Interviewer: The target is an anti-sigma factor antagonist from Actinomycetes: MRLKASRCPCHRLSSRIGGAFMPGLTFASQRLPGVTVISVAGEVDETNAGQLDGYLRQCRQLPGEHMVIDLSEVRFLGSAGLRVLLNTHAFARQHGGSLQLGAPHPVLARFLETTQAQSVLRVHATVEQAVVAALREAQISRPSAPEEKVRVASGLGLQQLP

The starting nanobody, numbered sequentially rather than by an antibody scheme, is: QLQLQESGPGLVKPSETLSLTCTVSGGSISNGAYFWGWIRQPPGKGLEWIGHIFVTYDTKYNPSLENRVTISVDTSKNQFSLKLSSVTAADTAVYYCARTDVLTGRIEHRGQGTLVTVSS

Structure prediction before any mutation:
């Protein structure tokens, strides 16, 4: 197992997984060599998506960091939360970093599969798999760049212009 | 308020490259909530999706066009563009640039459209 229970070496982000239980939404982070793992617990909706956004920004030390979001304790994540993840992902990709998502609850995993977010977000069944993917991205040191032609998924197949 | 505006030549000769630019105002093309793309409507036909780009580099294209199409971004001008090479009369259409919501897959905004005629 490559994950270790250790305190995050980020600035003011020394919280561990399992911080004080609070209704709604809680966070913890752990810094591993080359990757920051951020654990989110609770439900993310329009009323608190800004807290998620703020915490992710606070954890980011460099624009090009590699981050893993542990979703195993997320009971609900609505469109506002997904928009935060999409923007975090877009920012990371522009600067040579990455965002990996691990261990979504089956309902959340299915929600991602039925939206077009799955075509851009990197989703893994386990946090360990997400960490491995993030470490591979860090070792490759890929810029955000080479334009990549890919076959269009049928995600726009029925969305004709009005 | 978001606006998309197409610009480029309205007439292109066969075998040349069709080149269009979409200028975005009232929003950033670097916004990770959206795809930025192109669709077209040939005369008397339905709408045809051409392709889109996510942020600056992650492109996807209609398989029927993919060997002739390039979509690119200029973030400093908040613009994205379409190049379609080796055009024929079959490429005559009204071309629209569009913003698509990544979560829904729906086009939320599009430009007014610009007619491009491929003719000798």
């Amino acid at each position: 197992m490559r994950l270790k229970a250790s305190r995050c070496p980020c600035h003011r982000l020394s919280s561990r997984i399992g911080g004080a239980f609070m209704p709604g939404l809680t966070f913890a982070s752990q810094r591993l060599p080359g990757v920051t793992v951020i654990s989110v617990a609770g439900e993310v909706d329009e009323t608190n998506a800004g807290q998620l956004d703020g915490y992710l920004r606070q954890c980011r030390q460099l624009p090009g960091e590699h981050m893993v979001i542990d979703l195993s304790e997320v009971r609900f994540l609505g469109s506002a939360g997904l928009r935060v993840l999409l923007n975090t992902h877009a920012f990371a990709r522009q600067h040579g970093g990455s965002l990996q998502l691990g261990a979504p609850h089956p309902v959340l995993a299915r929600f991602l599969e039925t939206t077009q977010a799955q075509s851009v977000l990197r989703v893994h069944a386990t946090v360990e798999q997400a960490v491995v993917a993030a470490l591979r991205e860090a070792q490759i040191s890929r810029p955000s760049a080479p334009e990549e032609k890919v076959r269009v998924a049928s995600g726009l197949g029925l969305q004709q212009l009005p | 308020q978001l606006q998309l505006q197409e610009s480029g030549p309205g007439l292109v000769k066969p075998s040349e490259t069709l080149s269009l630019t979409c200028t975005v105002s009232g929003g950033s093309i670097s916004n990770g909530a959206y795809f930025w793309g192109w669709i077209r409507q040939p005369p008397g036909k339905g709408l045809e999706w051409i392709g889109h780009i996510f942020v600056t580099y992650d492109t996807k294209y209609n398989p029927s066009l993919e060997n002739r199409v390039t979509i690119s971004v200029d973030t400093s001008k908040n613009q994205f563009s379409l190049k379609l090479s080796s055009v024929t009369a079959a490429d005559t259409a009204v071309y629209y640039c569009a913003r698509t919501d990544v979560l829904t897959g729906r086009i939320e905004h599009r430009g007014q459209g610009t007619l491009v005629t491929v003719s000798s």

Designer: Nothing here is measured in a lab; every structure and outcome is a computed prediction.

Interviewer: The first trial changes the binder's histidine 52 to tryptophan and leucine 103 to histidine. Is that worth synthesizing for tighter binding?

Designer: No, it is predicted to bind worse than the start, which we keep. Position 52 lies in the CDR2 loop and 103 in CDR3. Neither design is placed reliably on the target, so contacts cannot explain the drop.

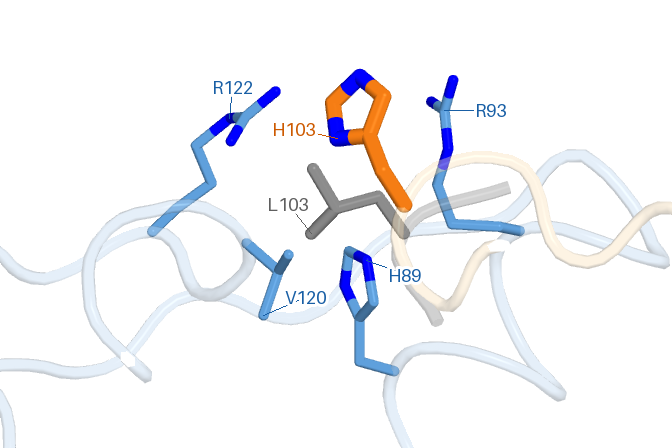
Leucine 103 to histidine near target His89, Arg93, Val120 and Arg122, with the old binder laid onto the new pose (old side chain gray, new orange, target blue). Dashes in these pictures mark polar contacts in a single prediction; the text follows the consensus of the predictions, so the two can differ.

Interviewer: Where does changing leucine 103 to isoleucine land relative to the start?

Designer: Far above it in predicted binding, making this the best design so far. The binder now has a credible pose, with Ile103 against the target's helical Ser79, Leu82, Arg83 and Leu86 and loop residue Thr115. Isoleucine branches closer to the backbone than leucine, so shape, more than greasiness, probably makes the difference.

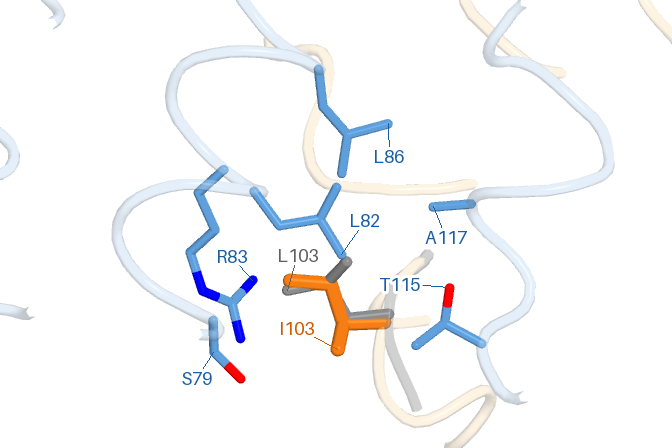
Leucine 103 to isoleucine among target Ser79, Leu82, Arg83, Leu86 and Thr115.

Interviewer: How does changing the binder's arginine 106 to glycine stack up against that?

Designer: It is predicted to fall behind, so Arg106 stays. Neither residue at this CDR3 position keeps a hold on the target. Glycine may loosen the loop, but the contacts offer no explanation.

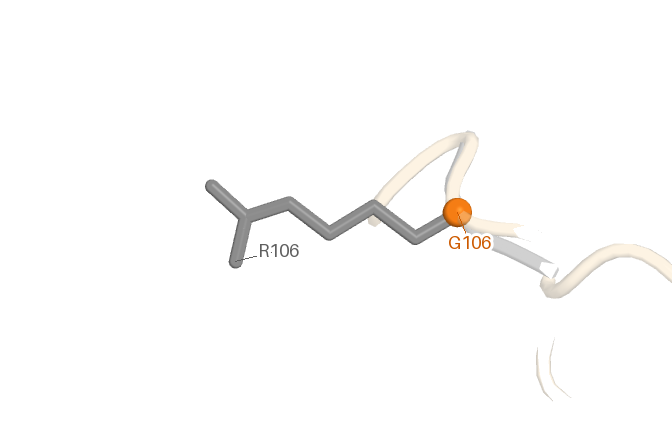
Arginine 106 to glycine, with no target residue close enough to draw.

Interviewer: Does binding rise after changing the binder's valine 102 to histidine?

Designer: No, predicted binding falls sharply. Val102 in CDR3 nestles against target Leu86, Gln116 and Ala117, and its backbone hydrogen-bonds to that of Gln116. With histidine, the placement becomes uncertain. A larger, polar ring may keep the two backbones from meeting.

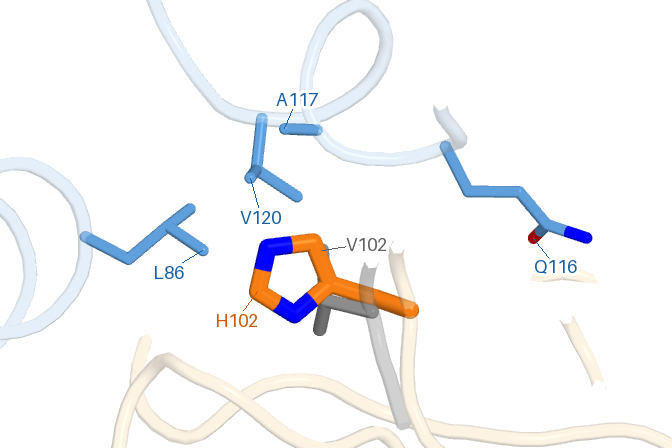
Valine 102 to histidine, laid onto the earlier pose beside target Leu86, Gln116, Ala117 and Val120.

Interviewer: Next door, is changing aspartate 101 to tryptophan worth making?

Designer: No, it is expected to bind far worse. Asp101 forms a salt bridge with target Arg83, while the variant finds no reliable pose. Tryptophan removes the charge and adds a bulky ring, which may crowd this part of CDR3.

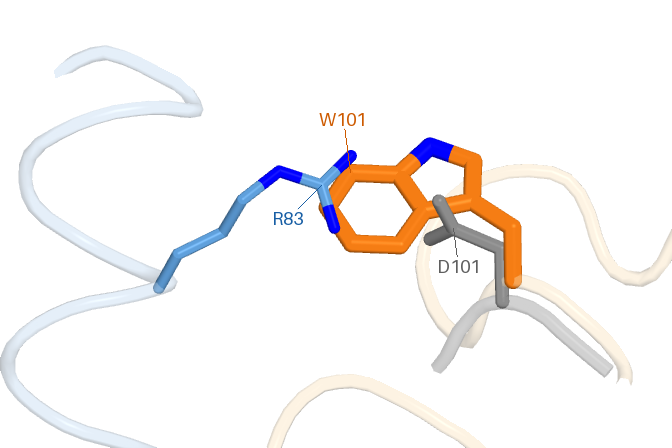
Aspartate 101 to tryptophan, laid onto the earlier pose near target Arg83.

Interviewer: Where does changing the binder's isoleucine 103 to methionine land?

Designer: Far below the best design so far, by prediction. The packing around target Leu82 and Leu86 gives way to an uncertain arrangement. Methionine is hydrophobic too, but flexible and unbranched, which again suggests that this patch selects for shape.

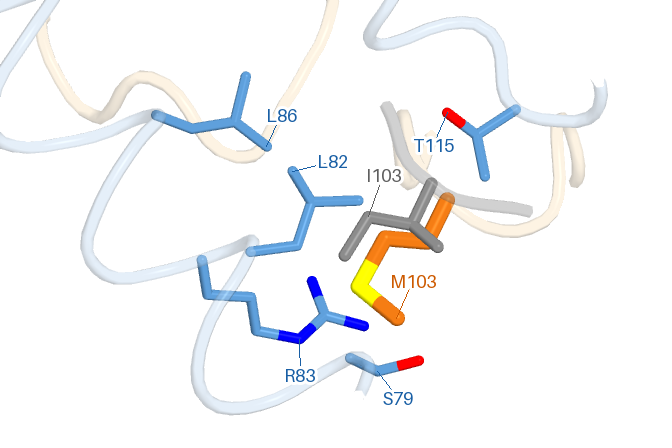
Isoleucine 103 to methionine, laid onto the earlier pose among target Ser79, Leu82, Arg83, Leu86 and Thr115.

Interviewer: How does the binder compare after changing glycine 32 to methionine and aspartate 101 to asparagine?

Designer: It is predicted to trail far behind. Gly32 in CDR1 hydrogen-bonds through its backbone to target Asn87, and Asp101 pairs with Arg83; the variant cannot be placed with confidence. Methionine may obstruct a close approach, and asparagine lacks the charge, but their effects cannot be separated.

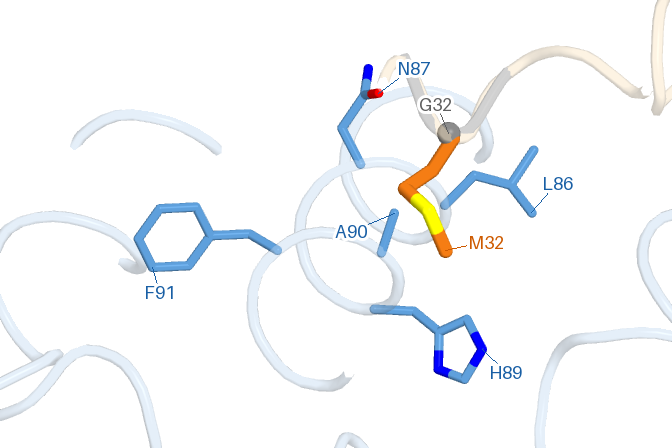
Glycine 32 to methionine, laid onto the earlier pose near target Leu86, Asn87, His89 and Ala90.

Interviewer: Does binding rise when aspartate 101 to asparagine comes with isoleucine 103 to phenylalanine?

Designer: No, computed binding drops steeply, and no dependable pose remains. These CDR3 changes remove the charge facing target Arg83 and put a broad ring where isoleucine fits against the helix. Either could be responsible.

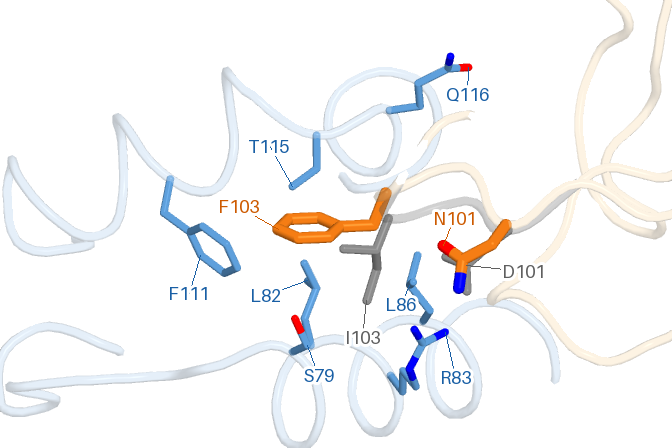
Isoleucine 103 to phenylalanine and aspartate 101 to asparagine, laid onto the earlier pose near target Leu82, Arg83, Leu86 and Phe111.

Interviewer: Would you synthesize the binder with aspartate 101 changed to glutamate?

Designer: No, it is predicted to bind worse. Glutamate keeps the negative charge but makes no lasting contact, and the binder's Ile103 also loses its packing on target Arg83. Charge alone seems insufficient, and the extra length may disturb the loop.

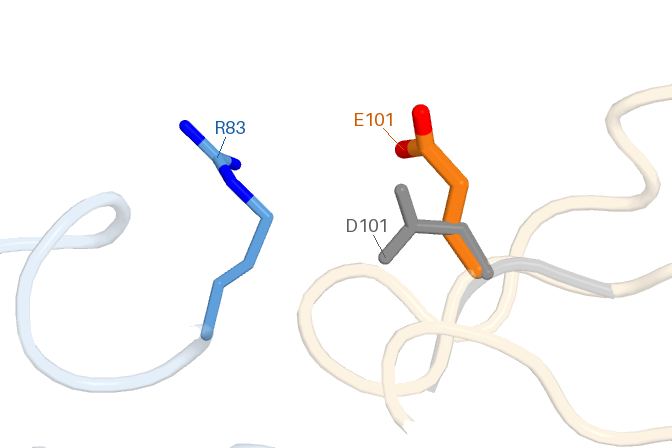
Aspartate 101 to glutamate beside target Arg83.

Interviewer: Where does changing the binder's glycine 32 to tyrosine land?

Designer: Far below the best design so far in modelled binding. The pose with a backbone hydrogen bond to target Asn87 has no convincing replacement. Glycine probably lets CDR1 lie close to the helix, leaving little room for an aromatic ring.

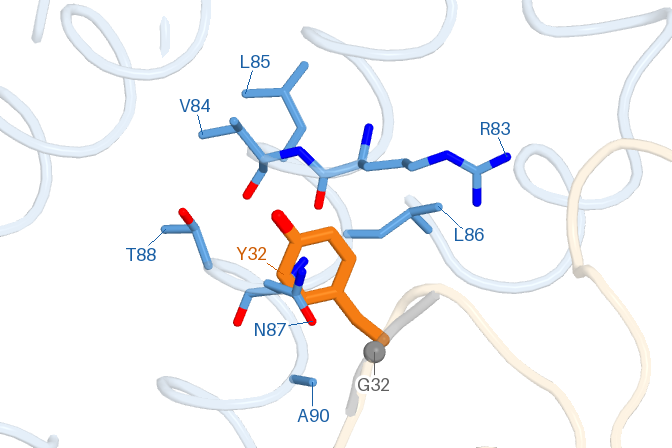
Glycine 32 to tyrosine, laid onto the earlier pose near target Arg83, Leu86, Asn87 and Ala90.

Interviewer: How does changing its neighbor, asparagine 31, to arginine stack up?

Designer: Roughly level in the prediction, so Asn31 stays. It only grazes target Asn87, and arginine finds no steady partner. The pose shifts: binder Ala33 takes over the backbone hydrogen bond to Asn87 from Gly32 and gains contact with target Leu86. Those exchanges may cancel out.

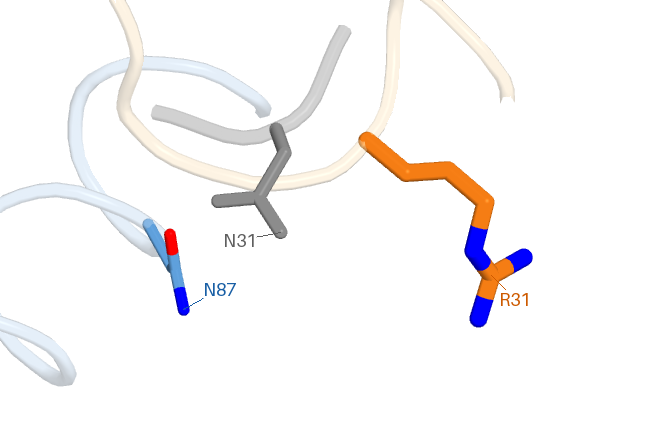
Asparagine 31 to arginine near target Asn87.

Interviewer: Does binding rise after changing the binder's phenylalanine 54 to tyrosine?

Designer: Yes, it is predicted to rise, and this becomes the best design so far. Phe54 in CDR2 rests on target His89, Ala90 and Val120. Tyrosine keeps His89 and Val120 and adds a hydrogen bond to the backbone of Leu86. The pose shifts, and both this residue and binder Val55 lose contact with Ala90, but the bond offered by the hydroxyl plausibly outweighs that.

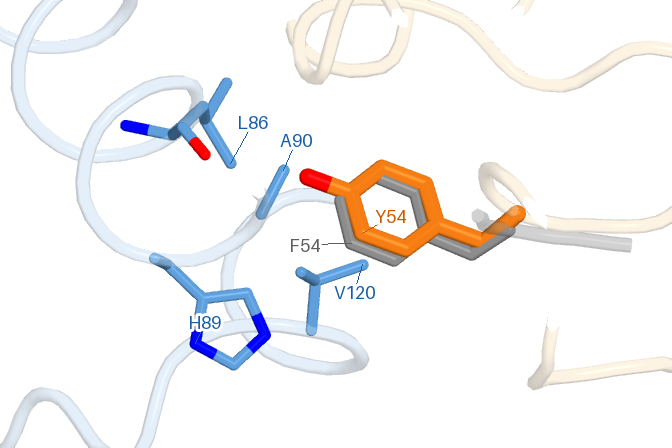
Phenylalanine 54 to tyrosine among target Leu86, His89, Ala90 and Val120.

Interviewer: On that binder, is changing glycine 32 to serine and isoleucine 103 to asparagine worth making?

Designer: No, expected binding is far worse, and the pose is unresolved. Serine adds a side chain where CDR1 meets target Asn87, while asparagine brings a polar amide to the patch around Leu82 and Leu86. Both are plausible costs, and neither is isolated.

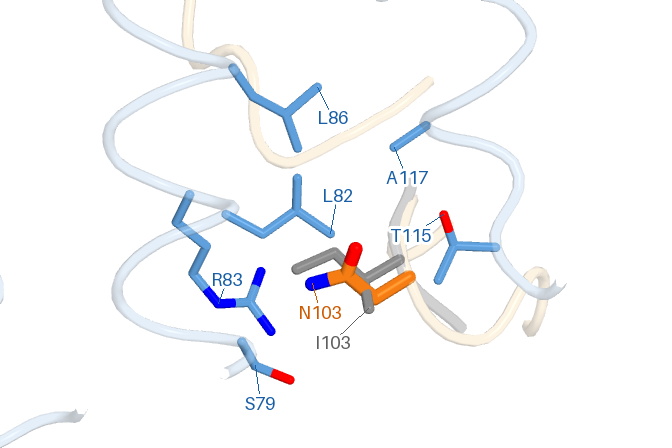
Isoleucine 103 to asparagine, laid onto the earlier pose among target Ser79, Leu82, Arg83 and Leu86.

Interviewer: Where does changing the binder's valine 102 to tyrosine land?

Designer: Far lower in predicted binding, with no trustworthy placement. Valine touches target Leu86, Gln116 and Ala117, and here pairs its backbone with the latter two. As with histidine, a ring is probably too large for that close fit.

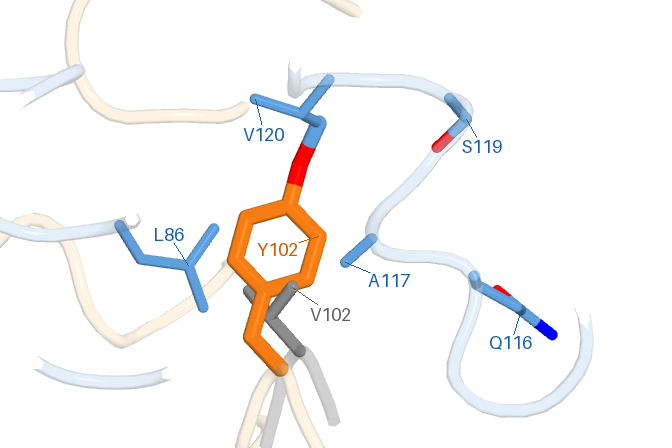
Valine 102 to tyrosine near target Leu86, Gln116, Ala117, Ser119 and Val120.

Interviewer: How does changing tyrosine 54 to valine and lysine 60 to glycine, both in CDR2, compare?

Designer: It is predicted to fall far behind. The pose shifts, and Val54 merely brushes target Val120, without tyrosine's His89 contact or hydrogen bond to Leu86. Position 60 has no stable contact either way. That points toward the lost ring, though Gly60 could also affect the binder's structure.

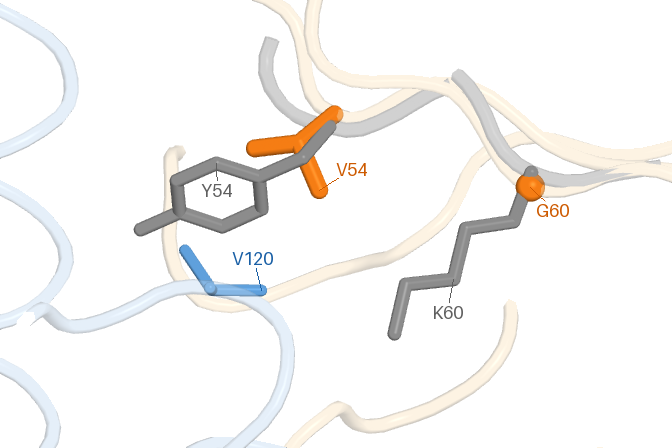
Tyrosine 54 to valine and lysine 60 to glycine, with target Val120 and the old binder laid onto the new pose.

Interviewer: Does binding rise after changing aspartate 101 to tyrosine and isoleucine 103 to leucine in CDR3?

Designer: No, modelled binding falls a long way. The pose with the salt bridge to target Arg83 and isoleucine on the helix gives way to an unreliable one. Leucine already ranks far below isoleucine in the starting design, so it probably contributes, and tyrosine's bulk may too.

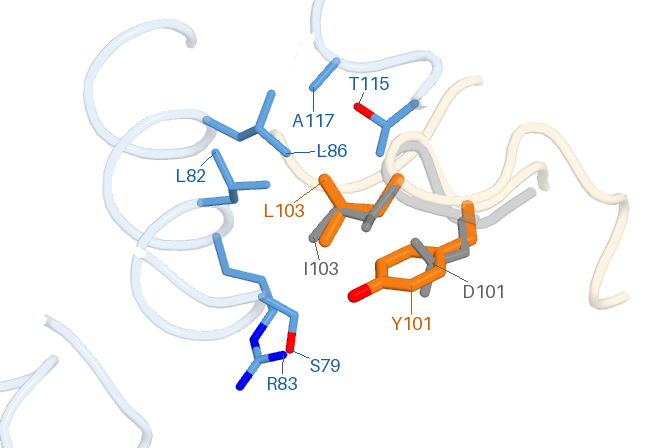
Isoleucine 103 to leucine and aspartate 101 to tyrosine near target Ser79, Leu82, Arg83 and Leu86.

Interviewer: Is the binder worth synthesizing with tyrosine 57 changed to glycine and aspartate 101 to serine?

Designer: Yes, likely: predicted binding improves, and both changes are kept. Tyr57 in CDR2 leans on target Arg93 and Asp101 pairs with Arg83, yet neither replacement holds a contact. Binder Thr56 now meets Arg93, while Ile103 loses target Thr115. The contacts don't readily explain the gain, and neither change can take sole credit, but the salt bridge is dispensable in this combination.

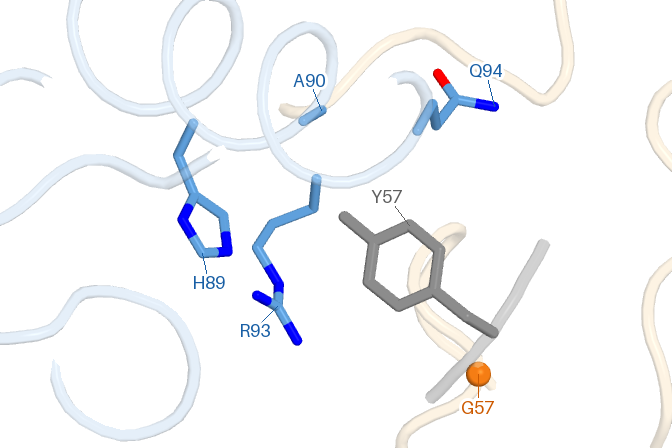
Tyrosine 57 to glycine near target His89, Ala90, Arg93 and Gln94.

Interviewer: Which design comes out best overall?

Designer: The one combining leucine 103 to isoleucine, phenylalanine 54 to tyrosine, tyrosine 57 to glycine and aspartate 101 to serine. It is predicted to bind far better than the start, with moderate confidence in its interface. Its sequence is: QLQLQESGPGLVKPSETLSLTCTVSGGSISNGAYFWGWIRQPPGKGLEWIGHIYVTGDTKYNPSLENRVTISVDTSKNQFSLKLSSVTAADTAVYYCARTSVITGRIEHRGQGTLVTVSS

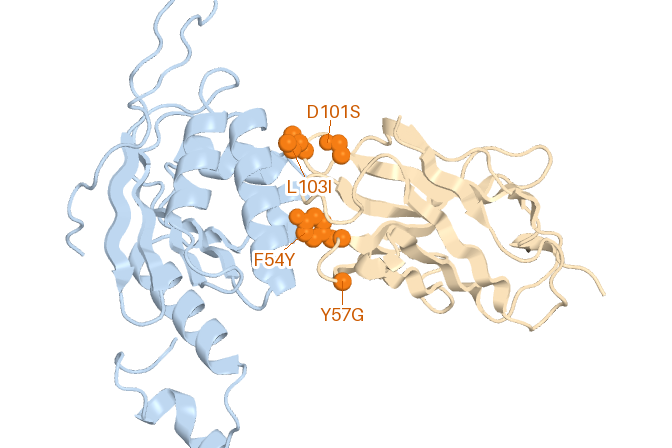
The whole final complex, with the target pale blue, the binder pale orange and side chains that differ from the start as orange spheres.

Interviewer: What does this target want from a binder?

Designer: The predictions favor compact, branched hydrophobic residues in CDR3: Ile103 against target Ser79, Leu82, Arg83 and Leu86, and Val102 against Leu86, Gln116 and Ala117, with a backbone bond to Gln116. In CDR2 they favor Tyr54, which covers target His89 and Val120 while hydrogen-bonding to Leu86, with binder Val55 and Thr56 meeting Gln94 and Arg93. In CDR1 they favor Gly32, its backbone bonded to target Asn87, alongside Ala33 on target Arg83 and Phe35 on Gln116 and Val120.

Binder position 101 appears to suit a short side chain, either aspartate or, together with Gly57, serine. The predictions argue against rings at 32, 101 or 102, and against replacing Ile103, even with a similarly hydrophobic residue.